# Design review: a minibinder for human IL-1 receptor accessory protein

The target was an Ig-like C2-type domain of human interleukin-1 receptor accessory protein, a co-receptor in interleukin-1 signalling.

Target sequence: PPVIHSPNDHVVYEKEPGEELLIPCTVYFSFLMDSRNEVWWTIDGKKPDDITIDVTINESISHSRTEDETRTQILSIKKVTSEDLKRSYVCHARSAKGEVAKAAKVK

Starting 64-residue minibinder: DRLREALRDFPPARLESDRRYLRQRIREVAEAEARGKNRERYANERRRLERRLRAVEEELARRQ

Predicted structure:
């Protein structure tokens, strides 16, 4: 199954209203698990495209010499509101071998 | 490249399954791209999937 390196239990994203919130969803895939690799964010259980909040997703994909793949989706809210700090931000990953998810700790 | 090299070791059934998956996934991503939100991200993903589909199709053709 994929391995979510970020978000993790050791990092808490503490913000004040008006600050920028950046949360990476960084996921390691074995290259041999291949075409089915998928990473996505949900916010309060909805995909970012389906909510009205001004959220940007920036994605990068890197490959190692061992044919592994790391995909990162950075969730960005330029100026968070008090309501945004109370939302649930969950990083999801799926491959042919399984699906995992990890919630970011935001306060 | 490393992708094409790795695909030479895939069983034919896996290549065919990947081709079906990639074709469907590309359609889904193109629909999301057309909706306009996050268009650049979806276009990048579509291009990545298309490159992989081409590699899979090339390997299937090579085996014929």
């Amino acid at each position: 199954p994929p391995v979510i390196h970020s978000p993790n239990d050791h990092v808490v994203y503490e913000k004040e209203p008006g600050e920028e919130l950046l949360i990476p969803c960084t996921v390691y895939f074995s290259f041999l698990m291949d075409s089915r690799n998928e990473v996505w964010w949900t916010i309060d259980g909805k995909k970012p495209d389906d909510i009205t909040i001004d959220v940007t997703i920036n994605e990068s994909i890197s490959h190692s010499r061992t044919e592994d793949e790391t995909r990162t989706q950075i969730l960005s809210i330029k100026k968070v509101t008090s309501e945004d700090l109370k939302r649930s931000y969950v990083c999801h990953a799926r491959s042919a071998k399984g699906e995992v998810a990890k919630a970011a700790k935001v306060k | 490249d490393r992708l094409r090299e790795a695909l030479r070791d895939f069983p034919p059934a896996r290549l065919e399954s990947d081709r079906r998956y990639l074709r469907q996934r590309i359609r889904e991503v193109a629909e999301a791209e057309a909706r306009g939100k996050n268009r650049e991200r979806y276009a990048n993903e579509r291009r990545r999937l298309e490159r992989r589909l081409r590699a899979v199709e090339e390997e299937l053709a090579r085996r014929q």

The site on the target included the Leu32–Asn37 loop, a short helix at Pro48–Asp50 with its flanking loops, and strands carrying Glu38, Ile57, Glu59, Ile61 and Arg71. All structures and binding effects here were computed, so experiments might show otherwise.

## 1. Arg14→Gln

The starting design had no reliably placed pose, so Arg14, in binder helix 2, had no assignable partners. Introduced into this binder, Arg14→Gln was a predicted setback for binding and was dropped. The variant also lacked a dependable pose, leaving the decline unexplained.

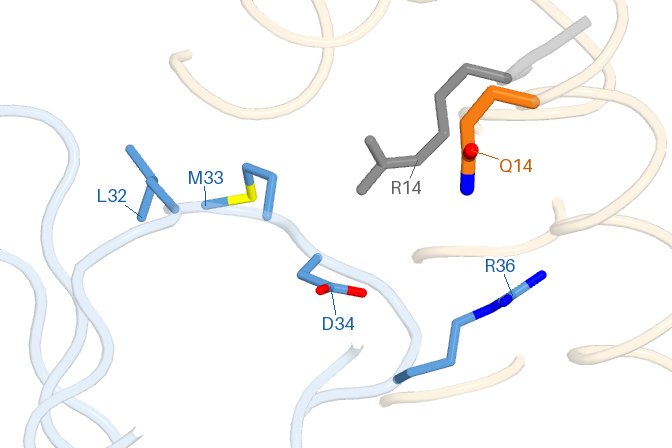
Arg14→Gln, with the old side chain gray, the new one orange, and target residues Leu32, Met33, Asp34 and Arg36 blue. Each close-up shows one of several predicted models, with close polar atoms joined by dashes; some don't hold up in repeat predictions, and the text doesn't count them.

## 2. Arg52→Val

Binder Arg52, in helix 3, likewise had no defined contacts. In silico, the Arg52→Val variant's affinity was on par with the incumbent, the best design so far. Its placement remained uncertain, and the starting design stayed.

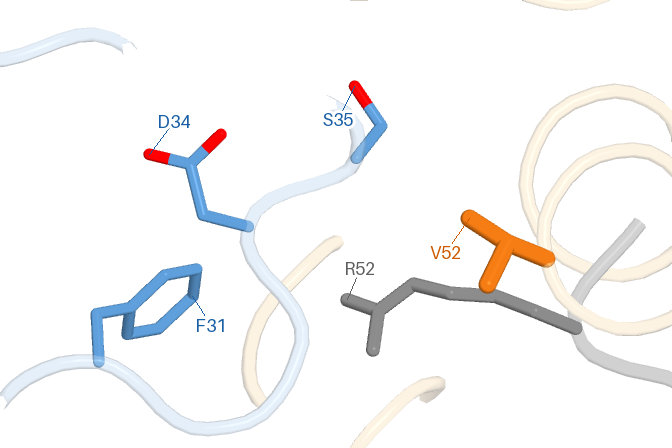
Arg52→Val with target residues Phe31, Asp34 and Ser35.

## 3. Phe10→Leu/Tyr21→Gly/Arg63→Gln

The binder was changed by Phe10→Leu/Tyr21→Gly/Arg63→Gln, in a loop, helix 2 and helix 3 respectively, all without established partners. What followed for predicted binding was impairment, and the set was discarded. No clear pose emerged. Glycine can destabilize a helix, but no single substitution could be blamed.

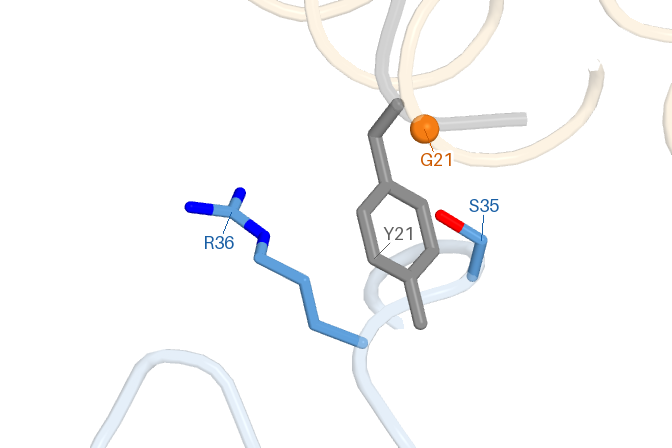
Tyr21→Gly with target residues Ser35 and Arg36.

## 4. Arg41→Leu

The Arg41→Leu variant was built from the incumbent, whose Arg41, in helix 3, had no assignable contacts. Toward the target, it was predicted to be by far the stronger binder, and it became the incumbent.

The complex now had a credible pose, with Leu41 resting against the target's Ile57 and Glu59. Leucine probably supplied a compact hydrophobic anchor on this strand, where burying a flexible, charged arginine would have been costly.

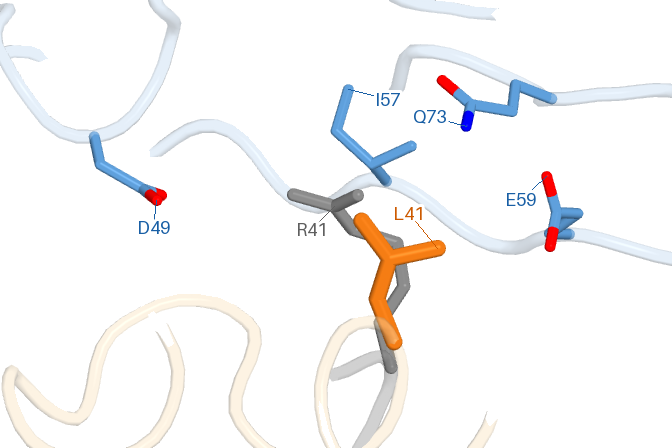
Arg41→Leu with target residues Asp49, Ile57, Glu59 and Gln73.

## 5. Tyr21→Pro

Tyr21, in binder helix 2, lay against the target's Arg36. The modelled grip of the Tyr21→Pro variant loosened greatly, so tyrosine stayed. The binder could no longer be placed reliably. Proline removed the aromatic ring and, lacking a backbone amide hydrogen, probably disrupted the helix too.

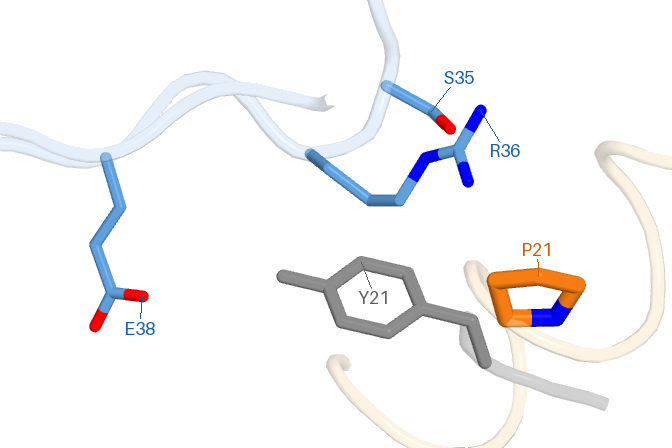
Tyr21→Pro with target residues Ser35, Arg36 and Glu38.

## 6. Arg2→Lys

Arg2, in binder helix 1, touched the target's Thr66. Arg2→Lys was a neutral change for predicted binding and was not kept. Lys2 only grazed target Met33, while binder Arg14 gained a salt bridge to target Asp34 and binder Arg52 lost a hydrogen bond to target Leu32. These shifts may have offset one another.

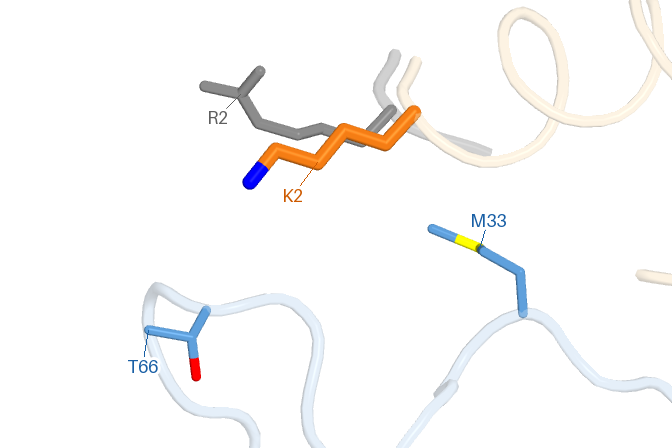
Arg2→Lys with target residues Met33 and Thr66.

## 7. Asn38→Asp/Leu49→Lys/Arg52→Trp

Asn38, in a binder loop, hydrogen-bonded to the target's Asp49 and Ile57 backbone. In helix 3, Leu49 had no lasting contact, while Arg52 bonded to the target backbone at Leu32 and Met33 and lay against Met33 and Ser35. In silico, the Asn38→Asp/Leu49→Lys/Arg52→Trp variant's affinity improved over the incumbent, and all three substitutions were carried forward.

Asp38 kept its hold on target Ile57 but lost the bond to Asp49. Lys49 hydrogen-bonded to the target backbone at Ser35 and Asn37, and Trp52 covered Met33, Asp34 and Ser35 in the same loop. Fuller engagement of that loop plausibly helped, though this trial alone could not apportion credit.

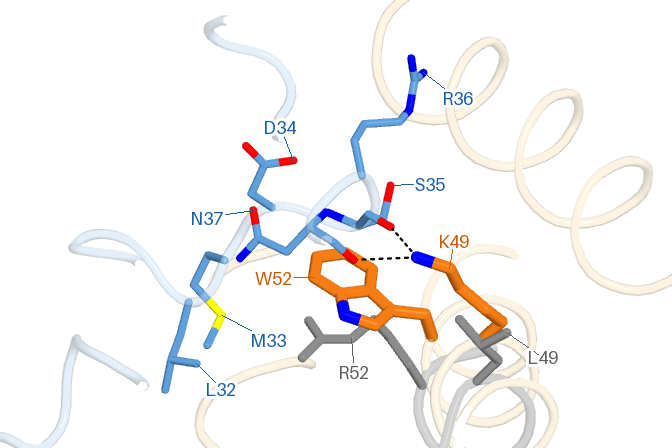
Leu49→Lys/Arg52→Trp with target residues Leu32 through Asn37.

## 8. Lys37→Tyr

The binder was changed by Lys37→Tyr, at a loop residue that hydrogen-bonded to the target backbone at Pro48, Ile51 and Ile53. Computed binding was impaired, and lysine stayed. Tyr37 still touched target Pro48 and Asp49 but made none of those bonds. Lysine's ammonium group likely suited a cluster of carbonyls that a bulky phenol could not satisfy.

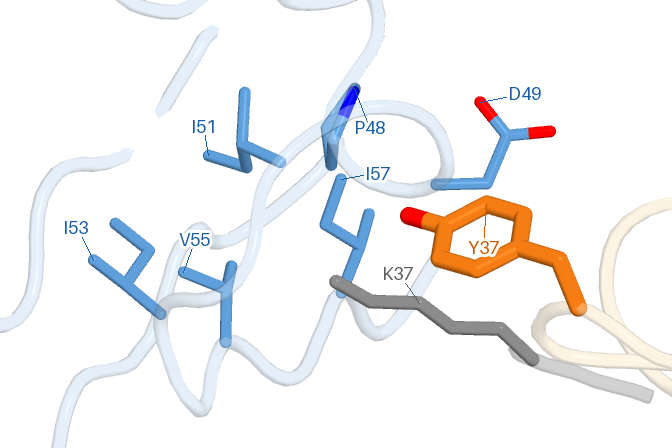
Lys37→Tyr with target residues including Pro48, Asp49, Ile51 and Ile53.

## 9. Tyr21→Glu

The Tyr21→Glu variant replaced the binder ring lying against target Arg36 with a carboxylate. It was predicted to be much the weaker binder and was discarded.

Glu21 did form a salt bridge with Arg36, but an exposed ion pair may have been worth less than an aromatic face against arginine. A need for that ring would also fit the proline and glycine-containing variants.

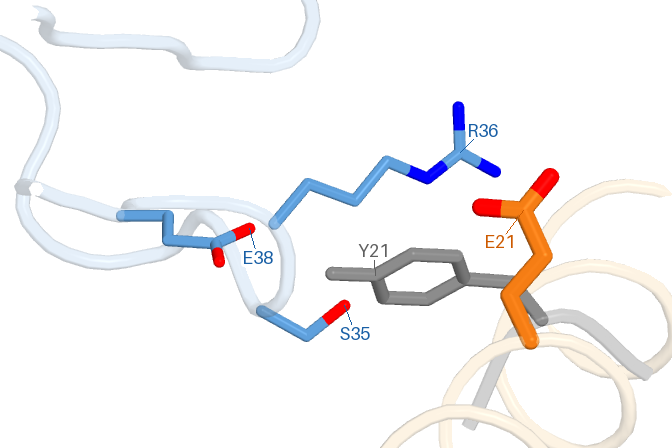
Tyr21→Glu with target residues Ser35, Arg36 and Glu38.

## 10. Trp52→Arg

Trp52→Arg restored the original binder residue where tryptophan covered the target's Met33, Asp34 and Ser35. The variant's modelled grip loosened sharply, so Trp52 was retained.

Arginine regained its hydrogen bonds to the target backbone at Leu32 and Met33 but did not pack against Asp34. This reversal isolated tryptophan's contribution, which probably came from its broad ring surface.

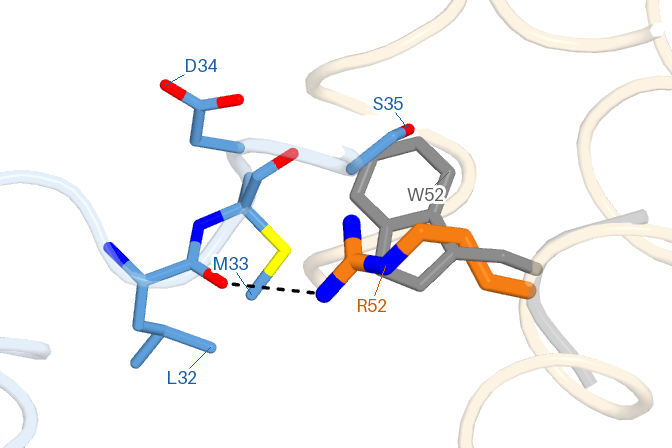
Trp52→Arg with target residues Leu32 through Ser35.

## 11. Lys49→Leu

Binder Lys49 donated hydrogen bonds to the target backbone at Ser35 and Asn37. The reversal Lys49→Leu was a setback for predicted binding and was dropped. Leucine merely brushed Ser35, and its side chain could donate no hydrogen bond, suggesting that lysine's polar contacts had also contributed in trial 7.

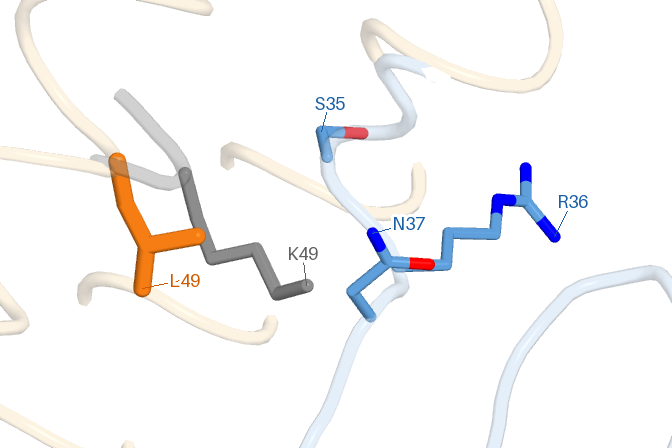
Lys49→Leu with target residues Ser35, Arg36 and Asn37.

## 12. Leu22→His

Leu22, in binder helix 2, sat against the target's Ser35. In silico, the Leu22→His variant's affinity declined relative to the incumbent, which stayed. His22 kept that contact and added a hydrogen bond to the Ser35 backbone, so the local contacts did not explain the loss. Partly burying a polar ring may have carried a cost.

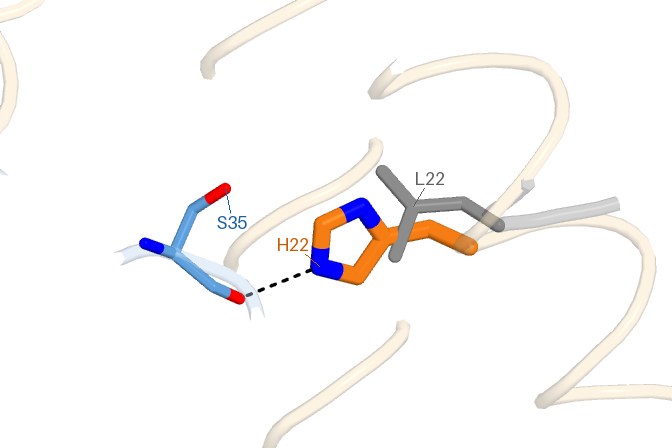
Leu22→His with target residue Ser35.

## 13. Trp52→Tyr

The binder was changed by Trp52→Tyr, shrinking the ring that covered target Met33 through Ser35. No net effect on binding was predicted, and tryptophan stayed.

Tyr52 lay against the target's Met33 and Ser35 and hydrogen-bonded to its Leu32 backbone. Arginine had made similar contacts yet fared far worse, so an aromatic face seemed to matter more than touching Asp34. Valine, tried before a pose was established, offered little evidence either way.

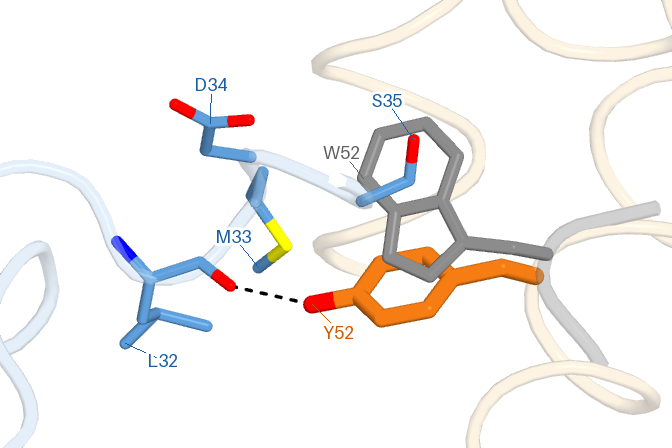
Trp52→Tyr with target residues Leu32 through Ser35.

## 14. Ala32→Arg

The Ala32→Arg variant was built from the incumbent, whose Ala32, in helix 2, scarcely reached the target's Asp49. It was predicted to be the stronger binder and became the incumbent.

Arg32 formed salt bridges with target Asp49 and Asp50. Binder Arg35 also gained a bridge to Asp50, and binder Tyr42 regained its hydrogen bond to Asp49. Pairing with this acidic patch apparently outweighed Arg32's closeness to the target's positively charged Lys47.

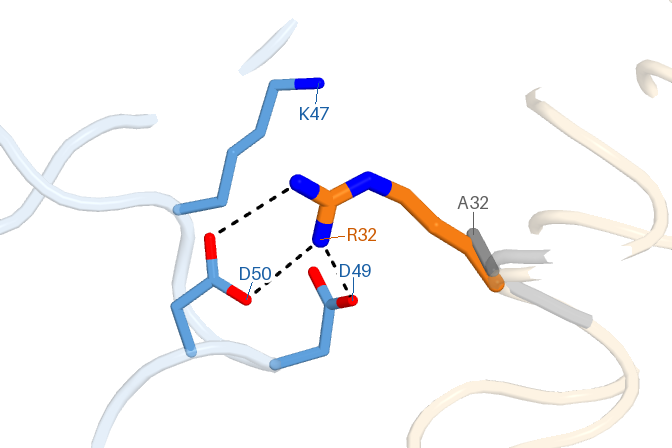
Ala32→Arg with target residues Lys47, Asp49 and Asp50.

## The best design and what the target wants

The trial 14 design, Ala32→Arg/Asn38→Asp/Arg41→Leu/Leu49→Lys/Arg52→Trp, was the best overall, with a confidently modelled interface and far better predicted binding than the start. Asp38 was never tested alone.

Final sequence: DRLREALRDFPPARLESDRRYLRQRIREVAEREARGKDRELYANERRRKERWLRAVEEELARRQ

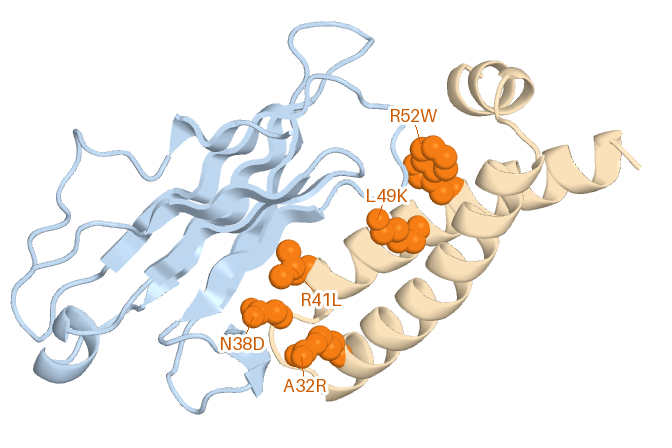
The final complex, with the target pale blue, the binder pale orange, and side chains that differ from the start as orange spheres.

The predictions favored a hydrophobic leucine at binder position 41 against target Ile57, tyrosine at 21 against target Arg36, and tryptophan or tyrosine at 52 over target Met33 and Ser35. These positions showed the largest effects. Around them, the predictions preferred lysines at 37 and 49 to bond with the target backbone, leucine at 22 beside target Ser35, and arginine at 32 facing target Asp49 and Asp50.

They disfavored proline or glutamate at binder position 21, arginine at 41 or 52, histidine at 22, and trading the backbone-binding lysines for tyrosine at 37 or leucine at 49. Along the target's Leu32–Asn37 loop, they favored keeping aromatic or hydrophobic packing at 21, 22 and 52 over exchanging it for a new hydrogen bond or salt bridge.